# Designing an antibody Fv against a bacterial HD-GYP domain-containing protein

Target, the HD-GYP domain-containing protein: MALGDVYDALISRRVYKPPFSHRRAVEIIQEGRGGHFDPQVVDAFIACQEDLRQIALAHANHQDELEALEQTDDRRLTYSR

Starting Fv, with heavy chain (HC) and light chain (LC) each numbered sequentially: VH: EVQLVESGAEVKKPGASVKVSCKASGYTFTNYDMHWVRQAPGQRLEWMGWINPKNGNTKYSQKFQDRVTITRDTSASTAYMELSSLRSEDTAIYYCARPLGDPNDPAFLYRKYIFDYWGQGTLVTVSS VL: QSALTQPASVSGSPGQSITISCTGTSSDIGDDYYVSWFQQHPGKAPKLMLYDDDERPSGVSSRFSGSKSGNTASLTISGLQAEDEADYYCSSRALGRGAVFGGGTKLTVL

Co-folded model of the target and the binder:
């Protein structure tokens, strides 16, 4: 399964389960680096993750998916809501 | 039938090392990480690390990273955990454990630490 | 900080329902981190009873159920039976640290 498809599955609402946050989906993919995923593919994903998040936001069908995609970094050093 | 069979109990002196084996059967050994979890008498379970048997990559708990080495022999479907510089507080039952799931299921990626199968446990006693 | 907090003990009578709690921080539990539950009888290896907060492995009785609200997960055992007397541990993934386990709850069936 391509990494982009994995990301989309993780941030989408599942049967009886809320979507993972963007931050958690990235974390899961990083944990797969060098095992399930080729390191270069993970590194490319990390470099362009914001573009993928924006695409997912444009296609989200549910409020909880939108809210989960807004959770990008616990520290959010320069950003305020 | 998935089985994990560990080596027998060990008695060691402080400063020694111990190497526990875990022989897997009933599944494709290289498709699942193998984890090591210990439990001191009356204490909680404590995760020590894992090995990916396909490529030999490991991850260790920060607590143990200076003293633990996890290895495998894929031809024998066996994982090993070696703990060095033993202290009396290392007296515990040491378990090998395998994660739940199907490697082809996307959910497998977030179930890495959900242990469905366990070895019978190896008691390691460290006493002077 | 990766401790999961459980009550030290709970008790119940045969046929009753009991609930064991497991509380962590938002980085241990919450919407993003699923909780697993293990049963351990004396001298035995742990047995997985629940995963993904509320899913049962094949062969685990439907008397065992799970739920999660905020940073607290719960294991509920209905129709309590003598063989349910055991230690119960919750577990979740700790950020960057692998699996973390609760301190365990001793269930006594009276």
């Amino acid at each position: 399964m391509a990494l982009g498809d994995v990301y989309d599955a993780l941030i989408s609402r599942r049967v009886y389960k809320p979507p993972f946050s963007h931050r958690r989906a990235v974390e899961i993919i990083q944990e797969g680096r060098g095992g399930h995923f080729d390191p270069q593919v993970v590194d490319a994903f990390i470099a362009c993750q914001e573009d993928l998040r924006q695409i997912a936001l444009a296609h989200a069908n549910h409020q909880d998916e939108l809210e989960a995609l807004e959770q990008t970094d616990d520290r959010r050093l320069t950003y305020s809501r | 039938e998935v089985q994990l069979v560990e080596s027998g109990a060990e008695v060691k002196k402080p400063g020694a090392s111990v190497k526990v084996s875990c022989k897997a059967s009933g599944y494709t050994f290289t498709n699942y990480d193998m984890h090591w979890v210990r439990q001191a008498p009356g204490q909680r379970l404590e995760w020590m690390g894992w090995i990916n048997p396909k490529n030999g990559n490991t991850k260790y708990s920060q607590k143990f990273q200076d003293r633990v080495t996890i290895t495998r022999d894929t031809s024998a479907s066996t994982a090993y955990m070696e703990l060095s510089s033993l202290r009396s507080e290392d007296t515990a039952i040491y378990y090998c454990a395998r994660p739940l799931g199907d490697p082809n299921d996307p959910a497998f990626l977030y179930r890495k630490y959900i242990f469905d199968y366990w070895g019978q446990g190896t008691l390691v006693t460290v006493s002077s | 900080q990766s401790a999961l907090t459980q009550p030290a003990s709970v008790s119940g009578s045969p046929g009753q329902s009991i609930t064991i709690s497991c509380t962590g921080t938002s980085s241990d539990i919450g919407d993003d981190y699923y909780v697993s539950w293990f049963q351990q009888h004396p001298g035995k290896a742990p047995k997985l009873m629940l995963y993904d907060d509320d899913e049962r492995p094949s062969g685990v009785s439907s008397r065992f159920s799970g739920s999660k609200s905020g940073n607290t997960a719960s294991l509920t055992i209905s129709g309590l039976q003598a063989e349910d007397e055991a230690d119960y541990y919750c577990s979740s993934r700790a950020l960057g640290r692998g699996a973390v386990f609760g301190g365990g709850t001793k269930l006594t069936v009276l």

All structures and binding effects described here are computed, and none is measured.

## CDR-H3 and the surrounding loops

Relative to the starting baseline, HC Y110F with LC Y34S+D52I+L95S greatly weakens the predicted association. Originally, HC Tyr110 rests against the target's Leu10, Phe20 and Ile28, while LC Tyr34 hydrogen-bonds to Arg14 and lies against Lys17 and Phe20 (residues without a chain label are the target's). The variant cannot be placed reliably, so no single mutation can be blamed.

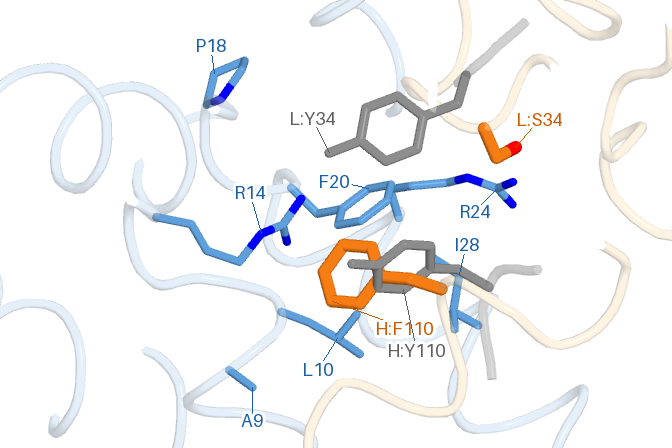
HC Y110F and LC Y34S near target Leu10, Arg14 and Phe20, with old side chains gray, new ones orange and target residues blue. Each close-up shows one of several predicted models, with close polar atoms joined by dashes; the description keeps to bonds found in a majority of the models.

With HC N55Y and LC Y34L, the binder is predicted to underperform the baseline. HC Asn55 trades its hydrogen bond to the Gly34 backbone for tyrosine packing against Gly34 and Gly35. LC Leu34 only grazes Arg14 and Phe20. Both positions lose hydrogen bonds, which the new packing apparently cannot replace.

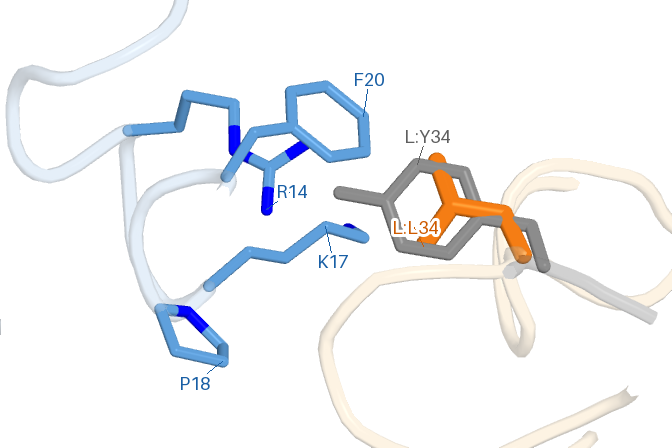
LC Y34L near target Arg14, Lys17 and Phe20.

After HC N31D+L100I and LC Y34I+R93L, predicted affinity falls. Neither HC position holds a lasting contact before or after. LC Ile34 keeps only Phe20, and LC Leu93 escapes the arginine's like-charge pairing with Arg24 but forfeits its salt bridge to Glu31. The pose shifts, perhaps because these polar anchors are gone.

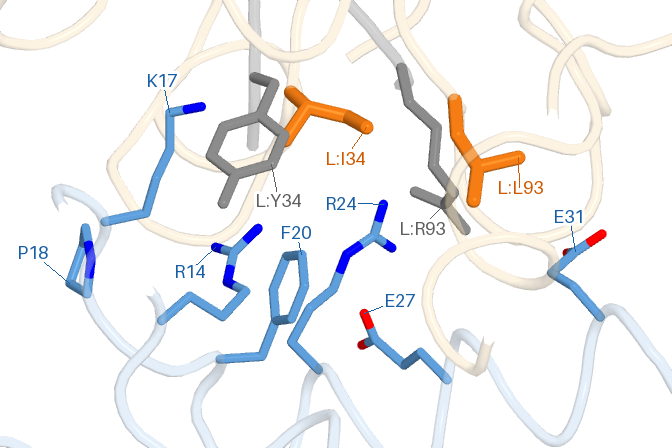
LC Y34I+R93L near target Phe20, Arg24 and Glu31.

HC N55Q+P103D+L109K with LC D52N sharply weakens the modelled association, leaving no trustworthy pose. HC Leu109 normally nestles against Val6, His36 and Phe37. A charged lysine plausibly suits that largely nonpolar patch poorly, though the other mutations may contribute.

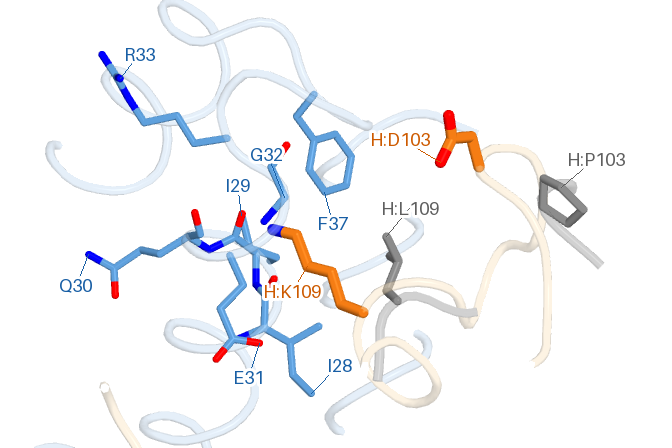
HC P103D+L109K, laid onto the earlier design's pose, near target Ile28, Glu31 and Phe37.

HC Y110R+K112Y with LC E55D+L95A is predicted to perform far below the baseline, again without a dependable placement. Arginine brings charge to the position that faces hydrophobic Leu10, Phe20 and Ile28, and LC E55D shortens a side chain that was salt-bridged to Lys17. Either could be costly.

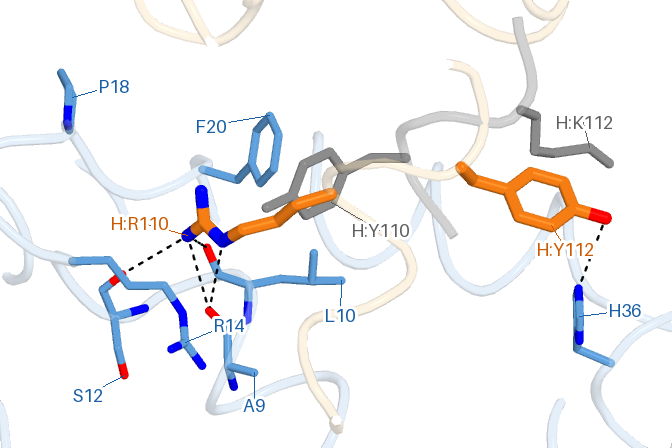
HC Y110R+K112Y near target Leu10, Phe20 and His36.

## The light chain and the target's arginines

After LC Y34E+R93L, the binder is expected to lose affinity, and its pose moves. LC Glu34 forms a salt bridge with Arg14 but lacks the ring's contacts with Lys17 and Phe20. LC Leu93 merely brushes Arg24 and loses Glu31. A new charge pair evidently need not repay what is removed.

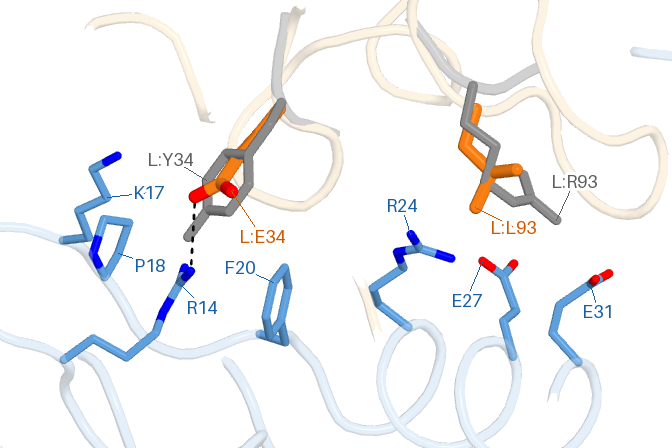
LC Y34E+R93L near target Arg14, Arg24 and Glu31.

LC Y33N alone weakens the predicted association. The tyrosine hydrogen-bonds to Arg23 and Glu27 and leans on Arg24, whereas asparagine, probably too short, holds none of them. The pose shifts, and neighbouring LC Asp32 loses its salt bridge to Arg23.

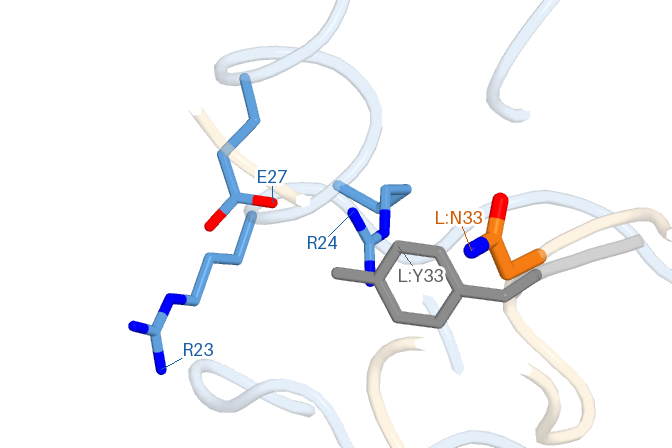
LC Y33N near target Arg23, Arg24 and Glu27.

HC N55Q+Y110R with LC Y34G+E55L falls far short of the baseline in prediction and yields no credible pose. It removes both tyrosines that touch Phe20, along with a carboxylate paired with Lys17. These losses may compound one another.

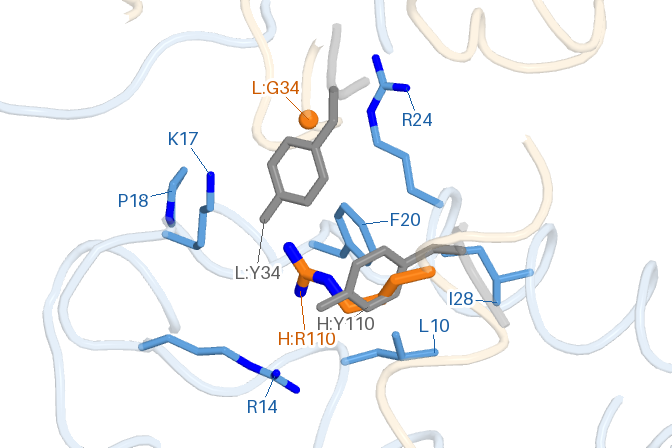
HC Y110R and LC Y34G near target Arg14, Phe20 and Ile28.

LC L95R brings a predicted gain in affinity and becomes the baseline. Leucine simply rests against Glu27, while the longer arginine in CDR-L3 reaches Asp74 to form a salt bridge. It also lies against the like-charged Arg23, but the new pairing seems to outweigh that repulsion. LC Tyr33 adds packing against Glu27.

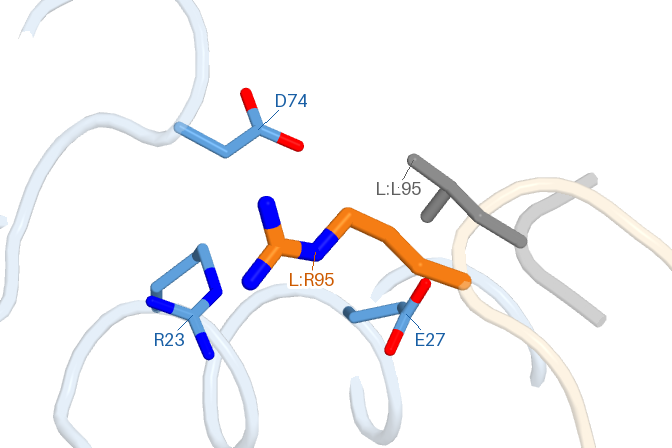
LC L95R near target Arg23, Glu27 and Asp74.

## The hydrophobic patch under CDR-H3

Relative to this baseline, HC Y110T with LC Y34V greatly weakens the predicted association. HC Thr110 retains Phe20 but not Leu10 or Ile28, and LC Val34 has no stable partner. HC Leu109 also swaps Val6 for Ile28. These small branched side chains probably cannot fill the space the rings occupied.

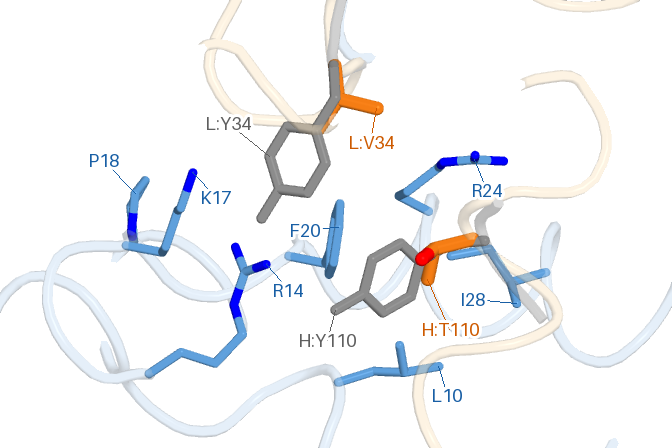
HC Y110T and LC Y34V near target Leu10, Phe20 and Ile28.

HC L109T is predicted to underperform the baseline. Threonine keeps Val6 and Phe37 but loses His36. New contacts from HC Trp50 and HC Asn52 to Gly35 do not make up the difference, suggesting that coverage of His36 matters.

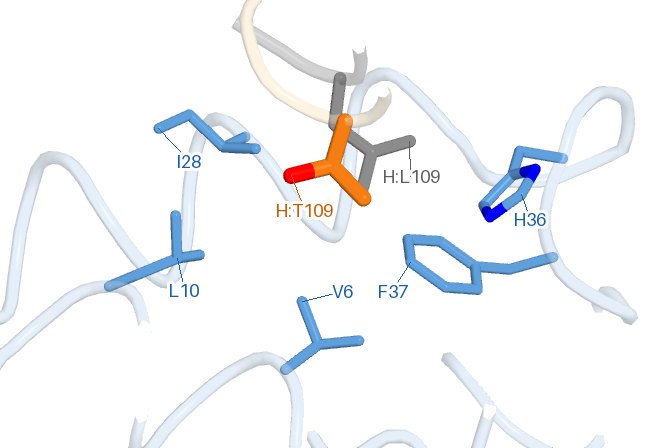
HC L109T near target Val6, His36 and Phe37.

## CDR-L1 and the target's Lys17 to Arg24 stretch

After LC D32E+R93Q, expected affinity rises, and both mutations join the baseline. LC Glu32 preserves the aspartate's hydrogen bonds to Ser21 and Arg24 and its salt bridge to Arg23, while adding packing against Phe20 and Ser21. LC Gln93 holds Glu31 by a hydrogen bond instead of a salt bridge, without placing positive charge beside Arg24. Added reach and reduced repulsion are both plausible, and this variant cannot separate them.

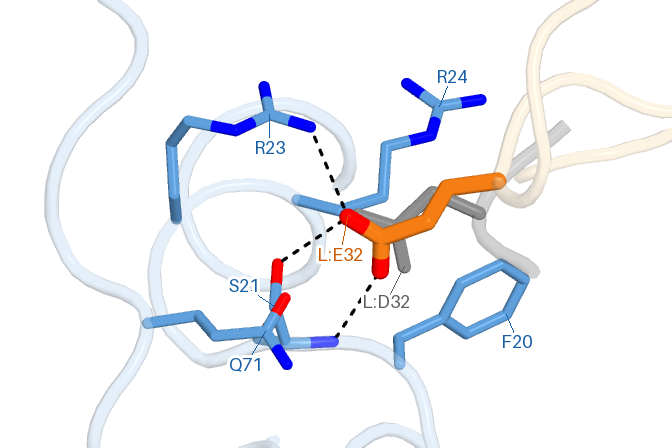
LC D32E near target Phe20, Ser21, Arg23 and Arg24.

HC P103S with LC E32Q severely weakens the modelled association. HC Ser103 gains a backbone hydrogen bond to His36, which the proline scarcely reached. LC Gln32 keeps its hydrogen bonds but loses the Arg23 salt bridge and Phe20 contact. The missing charge is a likely cause, although removing proline may also loosen CDR-H3.

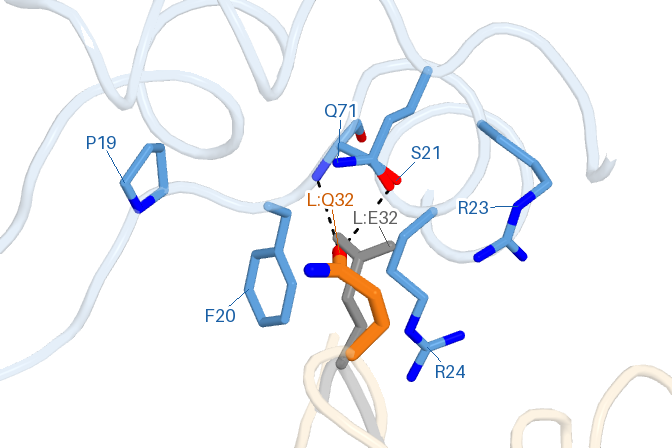
LC E32Q near target Phe20, Ser21 and Arg23.

With LC Y34N+D54S, the binder is predicted to do far worse than the baseline. LC Asn34 just skims Lys17, giving up Arg14 and Phe20, and LC Ser54 loses the aspartate's salt bridge to Lys17. LC Asp53 pairs with that lysine instead, apparently without compensating.

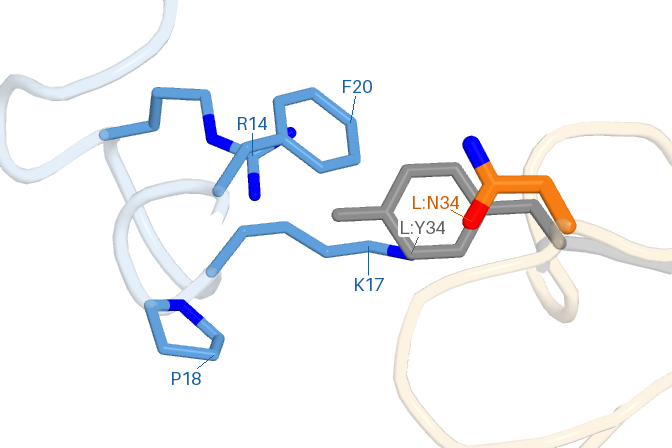
LC Y34N near target Arg14, Lys17 and Phe20.

## The heavy chain around target Gly34 to Phe37

HC N52H+N57T+L109T+K112L raises predicted affinity and is carried forward. In CDR-H2, HC His52 packs against Gly35 and hydrogen-bonds to its backbone, which asparagine hardly contacted. HC Thr57 replaces a hydrogen bond to Gly34 with packing. HC Thr109 again loses His36, but HC Leu112, formerly a lysine bonded to the Glu31 backbone, now covers it, as does HC Phe108. HC Tyr113 also bonds to Glu31. Since L109T was unfavorable alone, its companions probably offset it.

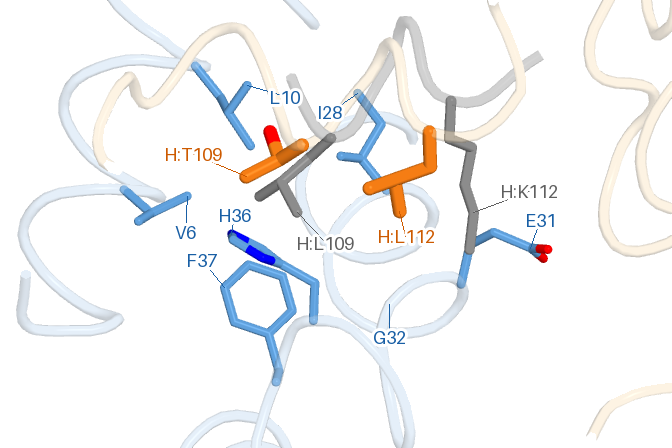
HC L109T+K112L near target Val6, Glu31, His36 and Phe37.

## Charged contacts along the light chain

LC Y33R+D52K greatly weakens the predicted association. LC Arg33 forms a salt bridge with Glu27 but sits beside Arg23 and Arg24, where tyrosine bonded and packed without a charge. LC Lys52 replaces a marginal aspartate contact with packing against Lys17. Both add positive charge near basic residues, so repulsion is a reasonable explanation.

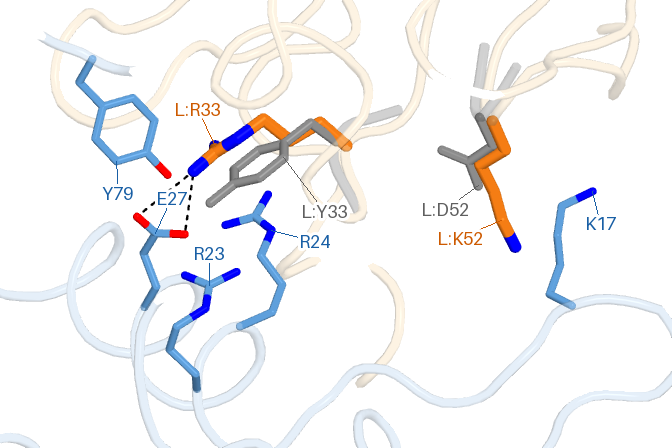
LC Y33R+D52K near target Lys17, Arg23, Arg24 and Glu27.

LC Y34S+R95L is expected to underperform the baseline. LC Ser34 abandons Arg14, Lys17 and Phe20. LC Leu95 still touches Glu27 but loses the salt bridges that arginine now makes to Glu27 and Asp74, consistent with the earlier gain from L95R.

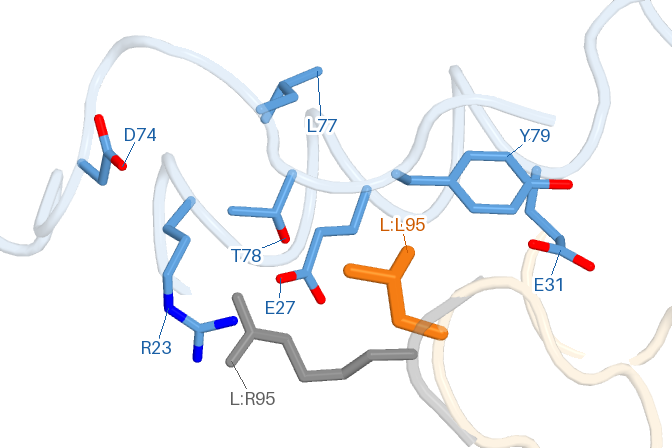
LC R95L near target Arg23, Glu27 and Asp74.

## What this target wants

The best design carries HC N52H+N57T+L109T+K112L and LC D32E+R93Q+L95R. It has a confidently modelled interface and is predicted to bind far better than the starting Fv.

Final sequence: VH: EVQLVESGAEVKKPGASVKVSCKASGYTFTNYDMHWVRQAPGQRLEWMGWIHPKNGTTKYSQKFQDRVTITRDTSASTAYMELSSLRSEDTAIYYCARPLGDPNDPAFTYRLYIFDYWGQGTLVTVSS VL: QSALTQPASVSGSPGQSITISCTGTSSDIGDEYYVSWFQQHPGKAPKLMLYDDDERPSGVSSRFSGSKSGNTASLTISGLQAEDEADYYCSSQARGRGAVFGGGTKLTVL

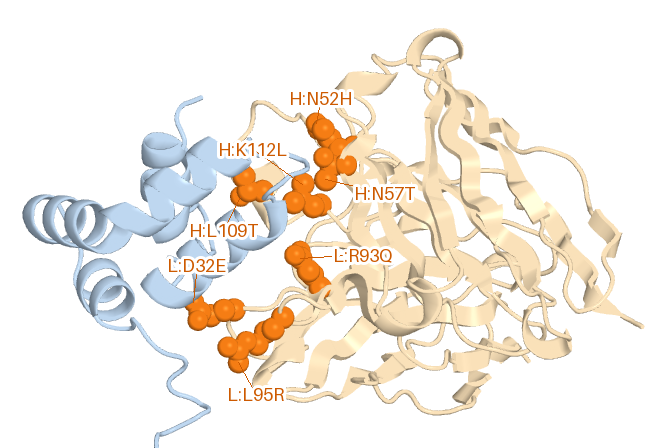
The final complex, with the target pale blue, the binder pale orange and side chains that differ from the start as orange spheres.

The predictions favor tyrosines at LC 33, LC 34 and HC 110. LC Tyr33 spans Arg23, Arg24 and Glu27, while the other two share Phe20, with LC Tyr34 also bonding to Arg14 and HC Tyr110 covering Leu10 and Ile28. Every variant replacing one fares worse, though only LC 33 is tested alone.

They also favor matched charges: glutamate at LC 32 for Arg23, acids at LC 54 and 55 for Lys17, and arginine at LC 95 for Glu27 and Asp74. Neutral glutamine appears to suit LC 93, near Arg24. On the heavy chain, they favor backbone hydrogen bonds from HC His52 and HC Asn55 to Gly35 and Gly34, and nonpolar cover for Val6, His36 and Phe37 from HC 108, 109 and 112.

The changes to avoid, on these predictions, are shrinking the tyrosines, neutralizing LC 32, leaving His36 uncovered, and putting positive charge into the hydrophobic patch or at LC 33 and LC 52.